# Designing a minibinder against phosphopantetheine adenylyltransferase

The site chosen on phosphopantetheine adenylyltransferase from *Rhizobium meliloti* posed a problem of mixed chemistry. Methionines, a leucine and a tyrosine lay close to acidic and basic side chains, so a binder had to cover nonpolar surface while accommodating nearby charges. Every structure and binding outcome described here was computed rather than measured.

Target sequence: MTTAFYPGSFDPITNGHLDVLVQALNVAAKVIVAIGVHPGKAPLFSFDERADLIRAALEETLPERAADISVVSFDNLVVDAAREHGARLLVRGLRDGTDLDYEMQMAGMNRQMAPDIQTLFLPAGTASRPITATLVRQIAAMGGDVSAFVPGAVHQALQAKRK

Starting sequence of the 90-residue binder: NKKELILLVFKSDDPKVALEGFAKVMQRLLLDDDDDDPLIKFAIFVGKALMKYIDKGNIKKIRKEVAKEYQKIFGDDDSEEFKKILKKIQ

The predicted pose of the binder on its target:
Amino acid sequence: MTTAFYPGSFDPITNGHLDVLVQALNVAAKVIVAIGVHPGKAPLFSFDERADLIRAALEETLPERAADISVVSFDNLVVDAAREHGARLLVRGLRDGTDLDYEMQMAGMNRQMAPDIQTLFLPAGTASRPITATLVRQIAAMGGDVSAFVPGAVHQALQAKRK
Amino acid sequence: NKKELILLVFKSDDPKVALEGFAKVMQRLLLDDDDDDPLIKFAIFVGKALMKYIDKGNIKKIRKEVAKEYQKIFGDDDSEEFKKILKKIQ
């Protein structure tokens, strides 16, 4: 109950991710931001870069809770990774109804495999209407302006990597 | 080849092994968030089939339903090697 596990790619963290993280901190004493390792796909940002951007974004938005997060990587089943870190609550954000069916299937399978771990869905706020990290990367790669969708530190980091 | 990864988890005769393998594929798809609608639709169907039959231990029925839905969604647009895998799980 006191520790939540928030898995994702965070490549990079978006305003939608940050909103969910802030909501998660309202219901948990600590939040583990868990970056999934994907061996068949090269990320835009390294693990250390993503961890730094997550911390910078939270420090700007909710500095009094910045000590209550940690950033880890995982490459195993998410329920096993959560247990390794003492978390019994999995947090996922929902952007709209199109996510719901596949998030419900994943939650059902996770409950079957680990009945002691609960999945909590948190809605993305309307002011930070979620754009996926994939779309952010695509728009930035074409030279588009993503400043409305990502924290300031992330916008600067994307400009530095511009391709 | 994400379609192939979904099908290959059914090579085991143990439904619980299939569930864990599929869960790993499914969490990979969700973390990427760049998959197309037919693949996501198929993944949802497979998850429903697993949940429906896993406690009954009926992997053969799961495989039959999955193979049928695969053909319905994707048809015959895959390689000959992949078609062999699909037939093996039927």
């Amino acid at each position: 109950m006191t520790t939540a596990f928030y898995p994702g790619s965070f490549d990079p963290i978006t305003n939608g991710h940050l909103d969910v993280l802030v909501q998660a901190l309202n219901v948990a004493a600590k939040v583990i931001v868990a970056i999934g390792v994907h061996p068949g796909k090269a990320p835009l940002f390294s693990f250390d870069e993503r961890a730094d951007l997550i911390r910078a974004a939270l420090e700007e938005t909710l500095p009094e809770r910045a000590a209550d997060i940690s950033v880890v990587s995982f490459d195993n089943l998410v329920v096993d990774a959560a247990r390794e870190h003492g978390a019994r609550l999995l947090v996922r954000g929902l952007r709209d109804g199109t996510d719901l069916d596949y998030e419900m299937q994943m939650a059902g399978m996770n409950r079957q495999m680990a009945p002691d771990i609960q999945t909590l869905f948190l809605p993305a706020g309307t002011a930070s209407r979620p754009i996926t990290a994939t779309l952010v990367r695509q728009i930035a790669a074409m030279g588009g302006d993503v400043s409305a969708f990502v924290p300031g530190a992330v916008h600067q980091a994307l400009q530095a990597k511009r391709k | 080849n994400k379609k192939e990864l979904i099908l290959l988890v059914f090579k085991s005769d143990d439904p619980k092994v299939a569930l864990e393998g599929f869960a790993k594929v499914m969490q990979r798809l969700l973390l990427d968030d760049d998959d197309d609608d037919p693949l996501i639709k198929f993944a949802i169907f497979v998850g429903k089939a697993l949940m429906k039959y896993i406690d009954k231990g009926n992997i053969k029925k799961i495989r039959k339903e999955v193979a049928k839905e695969y053909q319905k969604i994707f048809g015959d647009d895959d390689s000959e090697e992949f078609k062999k895998i699909l037939k093996k799980i039927q």

The binder initially met the target through its second and third helices and the loop between them. Each candidate introduced one or two mutations into the best design so far, called the incumbent.

## Candidate 1: E20K

With E20K, the binder was predicted to hold the target more firmly. In binder helix 2, lysine lay against target L77 and M113 just as glutamate had. Nearby, binder Q27 gained contact with target V78, while binder L30 left target M106.

The contacts did not readily explain the gain. Removing a negative charge may have helped, since the new lysine formed no salt bridge. E20K was carried forward.

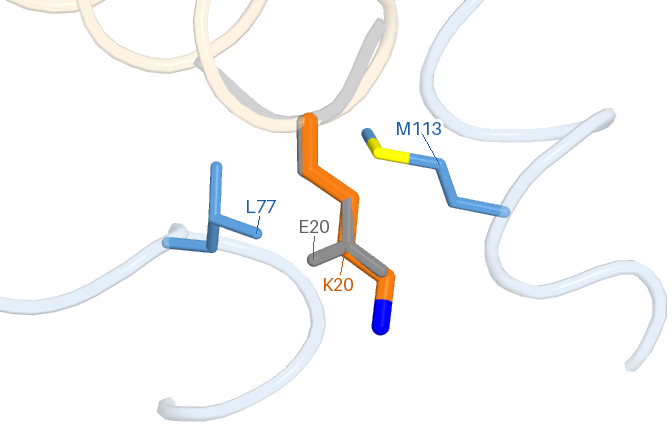
E20K beside target L77 and M113, with the old side chain gray, the new one orange and target residues blue. Here and below, any dashes link polar atoms that lie close in one sampled model; a bond that most other predictions lack is treated as absent in the text.

## Candidate 2: G47A

Put simply, G47A made the modelled binder stick more tightly. Glycine in helix 3 had only grazed target Q105, whereas alanine rested against both Q105 and M109. Binder K48 also gained a salt bridge to target D101, although binder M26 lost contact with Q105.

The added methyl group probably filled a small gap, and alanine also favors helices more than glycine does. G47A joined the incumbent.

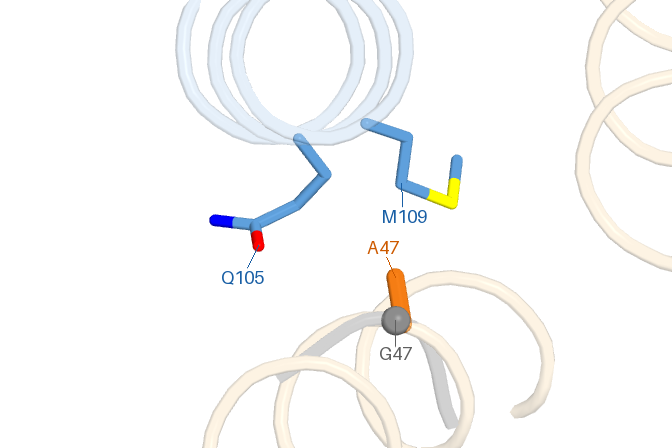
G47A with target Q105 and M109.

## Candidate 3: Q27L+L30A

In predicted binding, Q27L+L30A left the binder on par with the incumbent. Binder Q27 had hydrogen-bonded to the backbone of target N76 and V78. Leucine could not, and instead packed against target F74, V78 and M106. Alanine at binder position 30 exchanged leucine's contacts with target R92, Y102 and E103 for one with M106.

New nonpolar packing may have offset the lost interactions, but the two effects could not be separated. Neither mutation was kept.

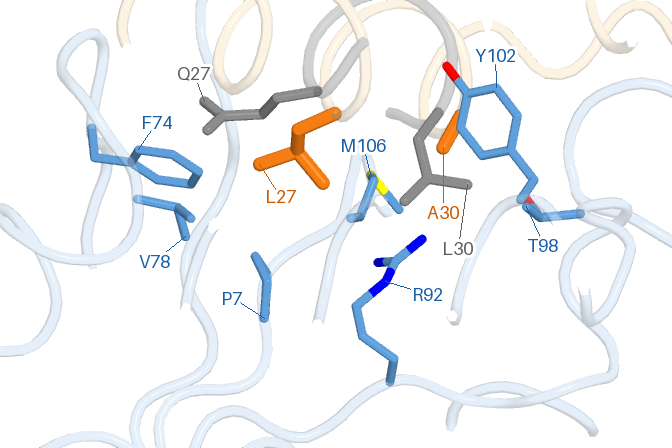
Q27L+L30A among target residues including F74, V78, Y102 and M106.

## Candidate 4: A23I

For A23I, the computed outcome was negative for binding. Alanine in helix 2 had touched target M113. Isoleucine reached L77 and M109 as well, but binder L19 lost its own contact with M113.

The branched side chain probably crowded a close fit, showing how a residue can gain contacts at the expense of the design. A23 was retained.

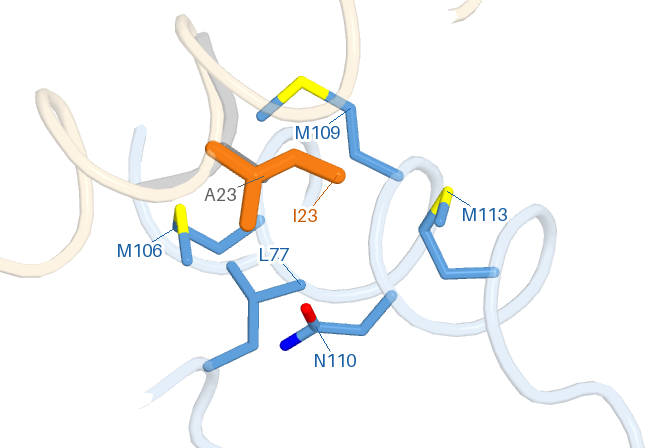
A23I near target L77, M109 and M113.

## Candidate 5: Q27A+K48Y

With Q27A+K48Y, the binder was expected to hold the target far less firmly. No reliable bound arrangement emerged, so new contacts could not be assigned.

Alanine could not reproduce binder Q27's hydrogen bonds to the target backbone, and tyrosine lacked the charge that had paired binder K48 with target D101. Candidate 3 had lost those same interactions without harm, however, so reduced packing at position 27 or ring bulk at 48 may have mattered. The pair was discarded.

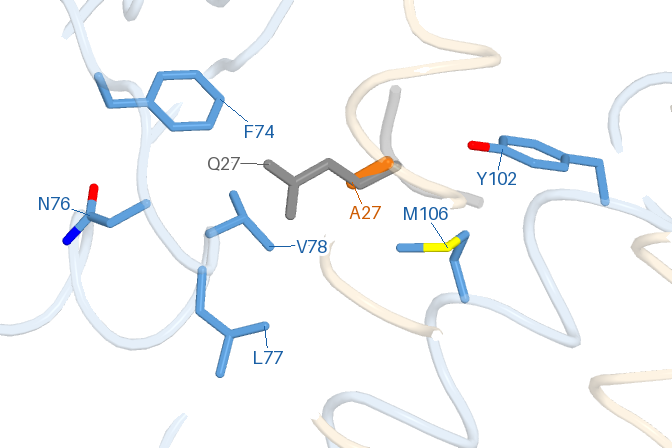
Q27A near target N76, L77 and V78.

## Candidate 6: A43G

A43G made the binder stick less tightly in the prediction. Alanine in helix 3 had only brushed target Y102, and glycine made no lasting contact. Binder Q27 also shifted from target V78 to M106.

So marginal a contact hardly explained the loss alone, and glycine's flexibility may have weakened the helix. A43 stayed.

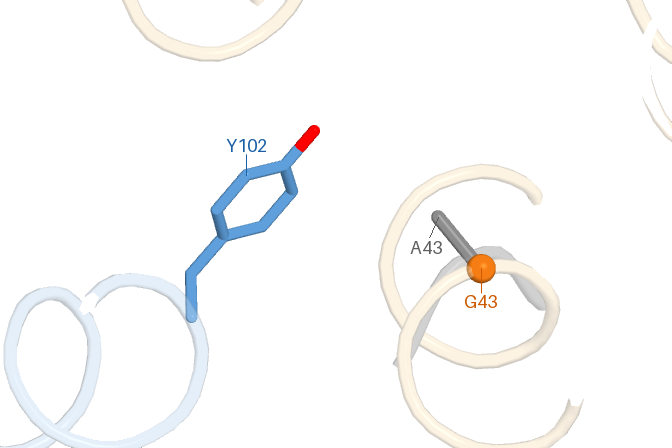
A43G beside target Y102.

## Candidate 7: A23K+Q27R

In terms of predicted binding, A23K+Q27R made the binder far inferior to the incumbent. The model could not place it on the target with confidence.

Binder A23 had sat against target M113, and binder Q27 against target L77 and V78. Long, charged replacements probably suited this close, largely nonpolar surface poorly, although neither could be blamed individually. Both were rejected.

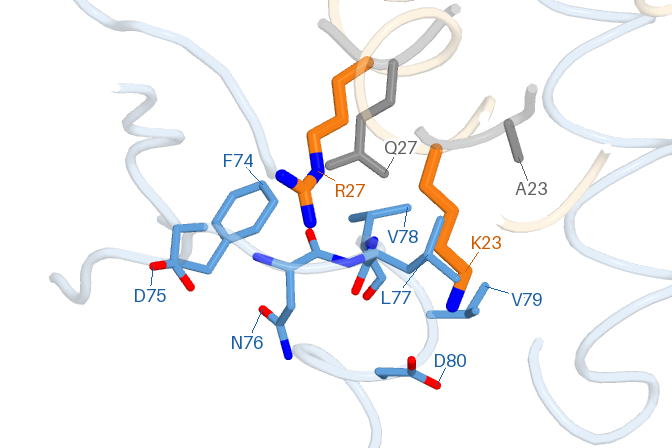
A23K+Q27R laid onto the earlier design's pose, near target N76, L77 and V78.

## Candidate 8: I44S

Computed against the incumbent, I44S was unfavorable for binding. Isoleucine in helix 3 had packed against target D101 and Y102, while serine touched only Y102. Among other shifts, binder M26 lost a hydrogen bond to Y102 that involved backbone atoms.

A small polar side chain presumably covered the tyrosine ring less well. The incumbent kept I44.

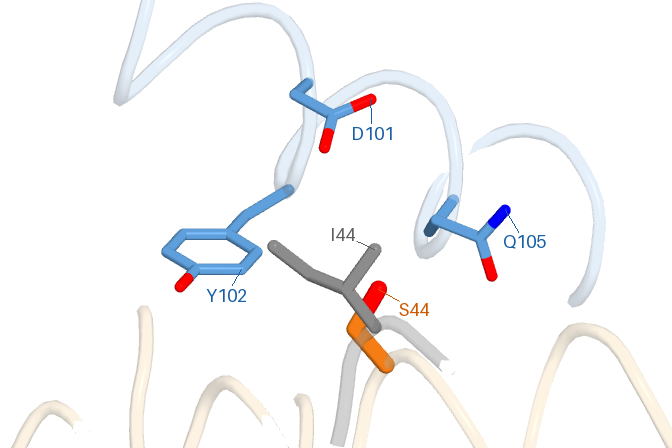
I44S with target D101, Y102 and Q105.

## Candidate 9: I44K

With I44K, the modelled binder held the target less firmly. Lysine preserved isoleucine's contacts with target D101 and Y102 and added a salt bridge to target D99.

Taken with the serine result, this suggested that the position needed compact hydrophobic bulk. An exposed ion pair competes with water and can be worth less than the packing it replaces. I44K was dropped.

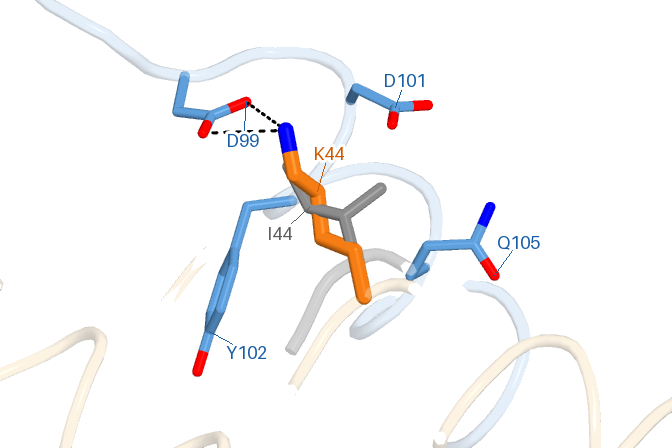
I44K near target D99, D101 and Y102.

## Candidate 10: L29I+L30K

Put simply, L29I+L30K was predicted to make the binder stick more tightly. Near the end of helix 2, I29 settled against target Y102, which L29 had scarcely reached. Binder L30 had lain against target R92, Y102 and E103. Lysine kept the Y102 contact and formed salt bridges to target D99 and E103, despite approaching the positive target R95.

Lysine plausibly suited this spot because its hydrocarbon stem could cover the ring while its tip met the acids. Neither mutation was tested alone, so they shared the credit, and both were carried forward.

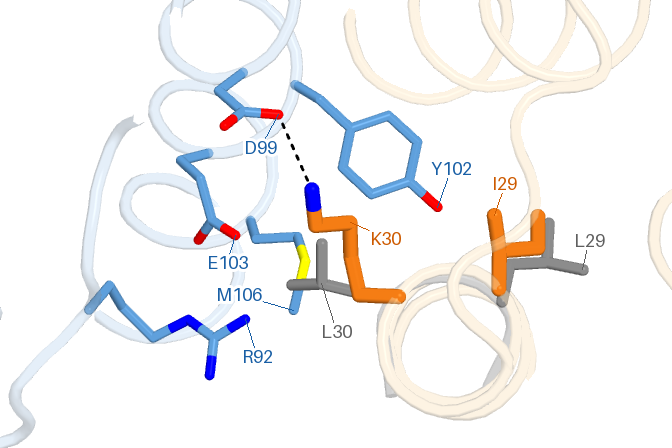
L29I+L30K near target R92, D99, Y102 and E103.

## Candidate 11: K20W+K30R

K20W+K30R made the binder inferior to the incumbent in computed binding. Tryptophan touched target L77 and M113, as binder K20 had. Arginine preserved the salt bridges to target D99 and E103, but its charge lay close to target R92 as well as R95.

Added repulsion was one possible cause, and tryptophan's bulk was another. Both lysines remained.

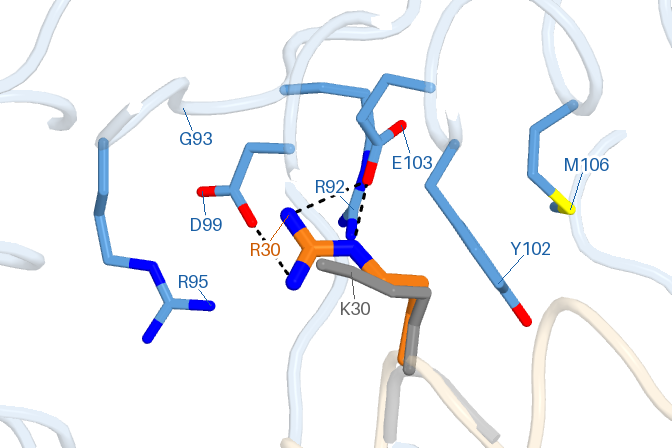
K30R among target R92, R95, D99 and E103.

## Candidate 12: M51L

The computed outcome of M51L was essentially flat for binding. Methionine in helix 3 had contacted target M109 and Q112, whereas leucine contacted G108 and M109.

Either hydrophobic side chain apparently covered M109 adequately. The incumbent was unchanged.

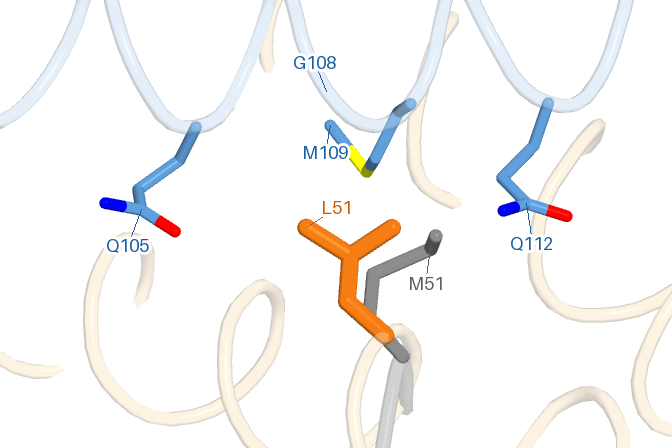
M51L beside target G108, M109 and Q112.

## Candidate 13: K20P

With K20P, the binder was predicted to hold the target about as firmly. Proline kept lysine's contact with target M113 but lost L77. Farther away, binder K30 lost its salt bridge to target E103, and binder D33 traded target T134 for S9 and R137.

That proline matched lysine suggested that E20K had helped by removing glutamate more than by supplying positive charge. K20P was not adopted.

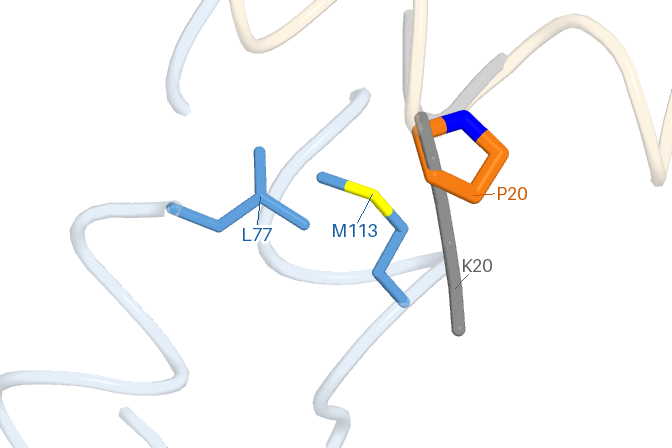
K20P with target L77 and M113.

## Candidate 14: Q71K

Q71K left the modelled binder sticking much as before. Neither glutamine nor lysine at this position in helix 4 made sustained contact with the target, which probably explained the indifference. Q71 was retained.

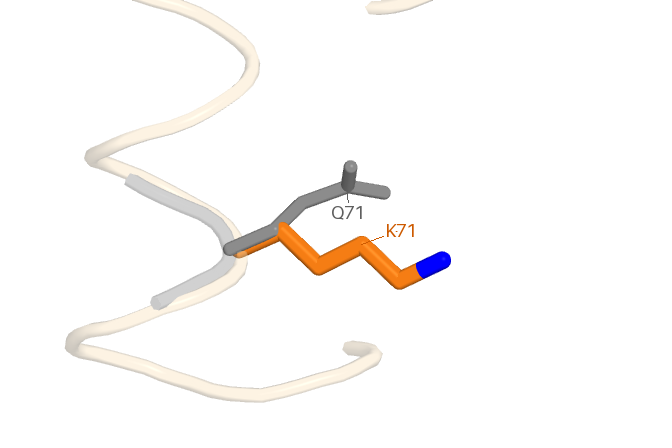
Q71K, with no target residue close enough to be drawn.

## Candidate 15: R28V

For predicted binding, R28V put the binder level with the incumbent. Arginine and valine in helix 2 both leaned on target H38, so the contact seemed to need neither length nor charge. The mutation was not kept.

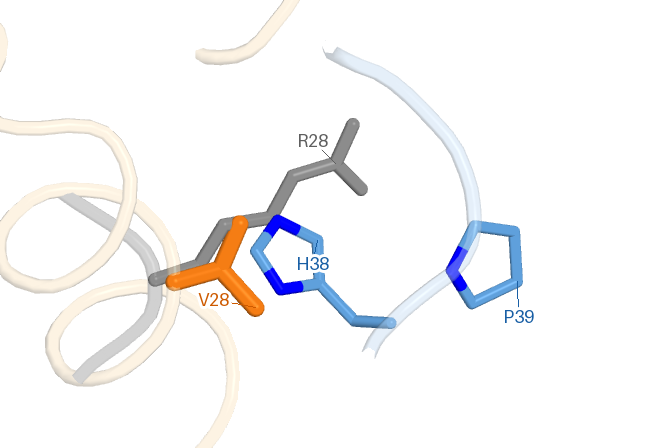
R28V near target H38 and P39.

## Candidate 16: K24M

Set against the incumbent, K24M was computed to be roughly neutral for binding. Methionine preserved lysine's packing against target N76 and L77 but gave up its hydrogen bond to the backbone of target D75.

The hydrocarbon portion of this helix 2 side chain may therefore have mattered more than its tip. K24 stayed.

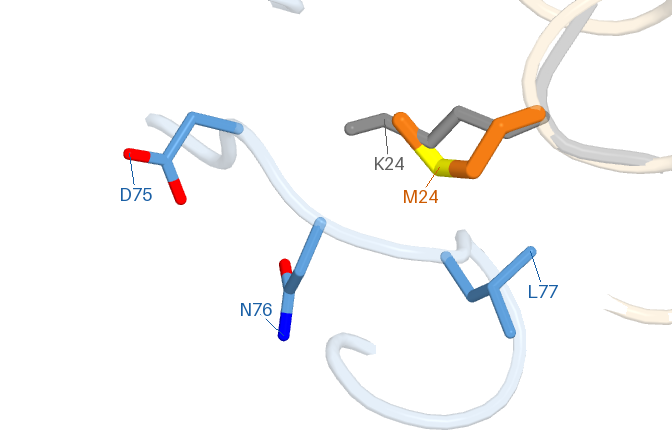
K24M beside target D75, N76 and L77.

## Candidate 17: D33G+M51L

With D33G+M51L, the binder was expected to hold the target about as firmly. In the binder's loop, glycine gave up aspartate's salt bridge to target R95 and hydrogen bond to target T134, remaining only just in touch with T134. Binder L51 again exchanged target Q112 for G108, and binder A47 lost contact with target M109.

Because M51L alone had been neutral, D33's polar contacts appeared dispensable. Neither mutation was adopted.

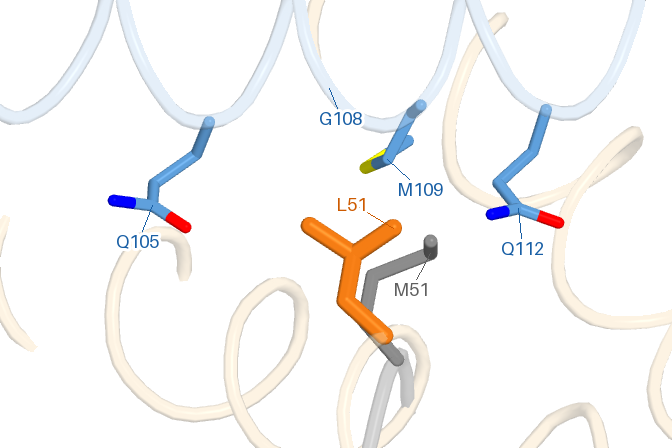
M51L with target G108, M109 and Q112.

## Candidate 18: A47M+K48L

A47M+K48L made the binder stick far less tightly in the prediction, and no dependable complex was obtained. Binder A47 had fitted against target Q105 and M109, with binder K48 also on Q105.

Methionine may have overfilled the space that suited alanine, or leucine may have been a poor substitute for lysine beside polar Q105. The causes could not be separated, and the pair was rejected.

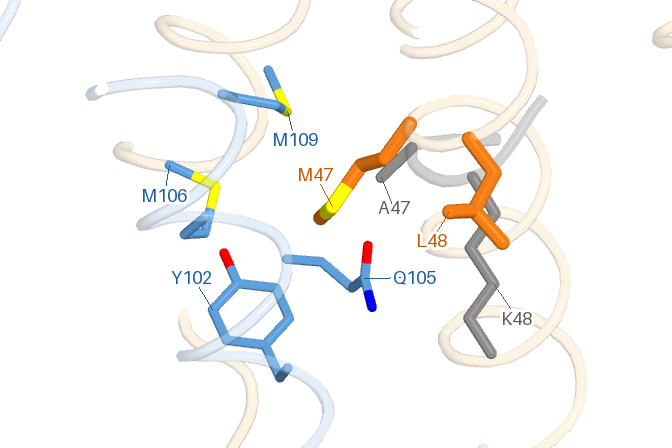
A47M+K48L near target Y102, Q105 and M109.

## The final design and what the target wants

The best design was candidate 10, carrying E20K+L29I+L30K+G47A. It was predicted to bind far better than the starting design, with a confidently modelled interface.

Final sequence: NKKELILLVFKSDDPKVALKGFAKVMQRIKLDDDDDDPLIKFAIFVAKALMKYIDKGNIKKIRKEVAKEYQKIFGDDDSEEFKKILKKIQ

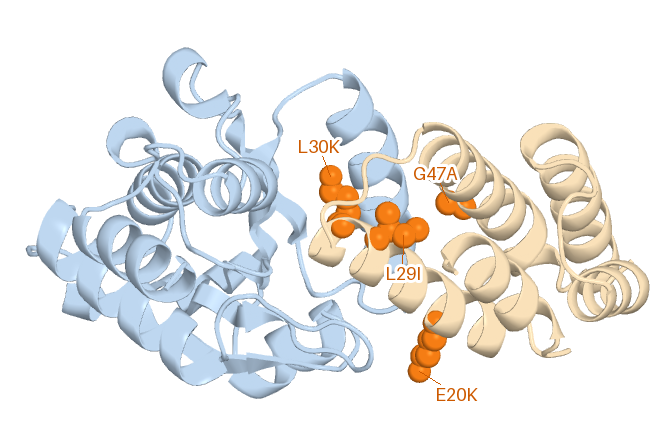
The final complex, with the target pale blue, the binder pale orange and side chains that differ from the start shown as orange spheres.

The predictions favored a hydrophobic center shaped closely to the target helix bearing Y102, M106, M109 and M113. Binder L19, F22 and M26 supplied much of this packing, though they were never varied, and methionine or leucine served at 51. Alanine was preferred over isoleucine at binder position 23 and over glycine at 43 and 47. Beside target Y102, binder position 44 did best with isoleucine.

At the polar margin, the models favored binder I29 together with K30, whose charge met target D99 and E103. Position 20 did better with lysine than glutamate and also accepted proline. Binder Q27 met the target backbone, though leucine was tolerated there alongside L30A. Positions 24, 28, 33 and 71 each accepted a substitution.

The predictions argued against bulk at binder position 23, glycine in the contacting stretch of helix 3, and trading hydrophobic packing at 44 for a salt bridge. The largest predicted losses came from paired mutations involving Q27 or K48, which made those positions ones to alter cautiously and singly.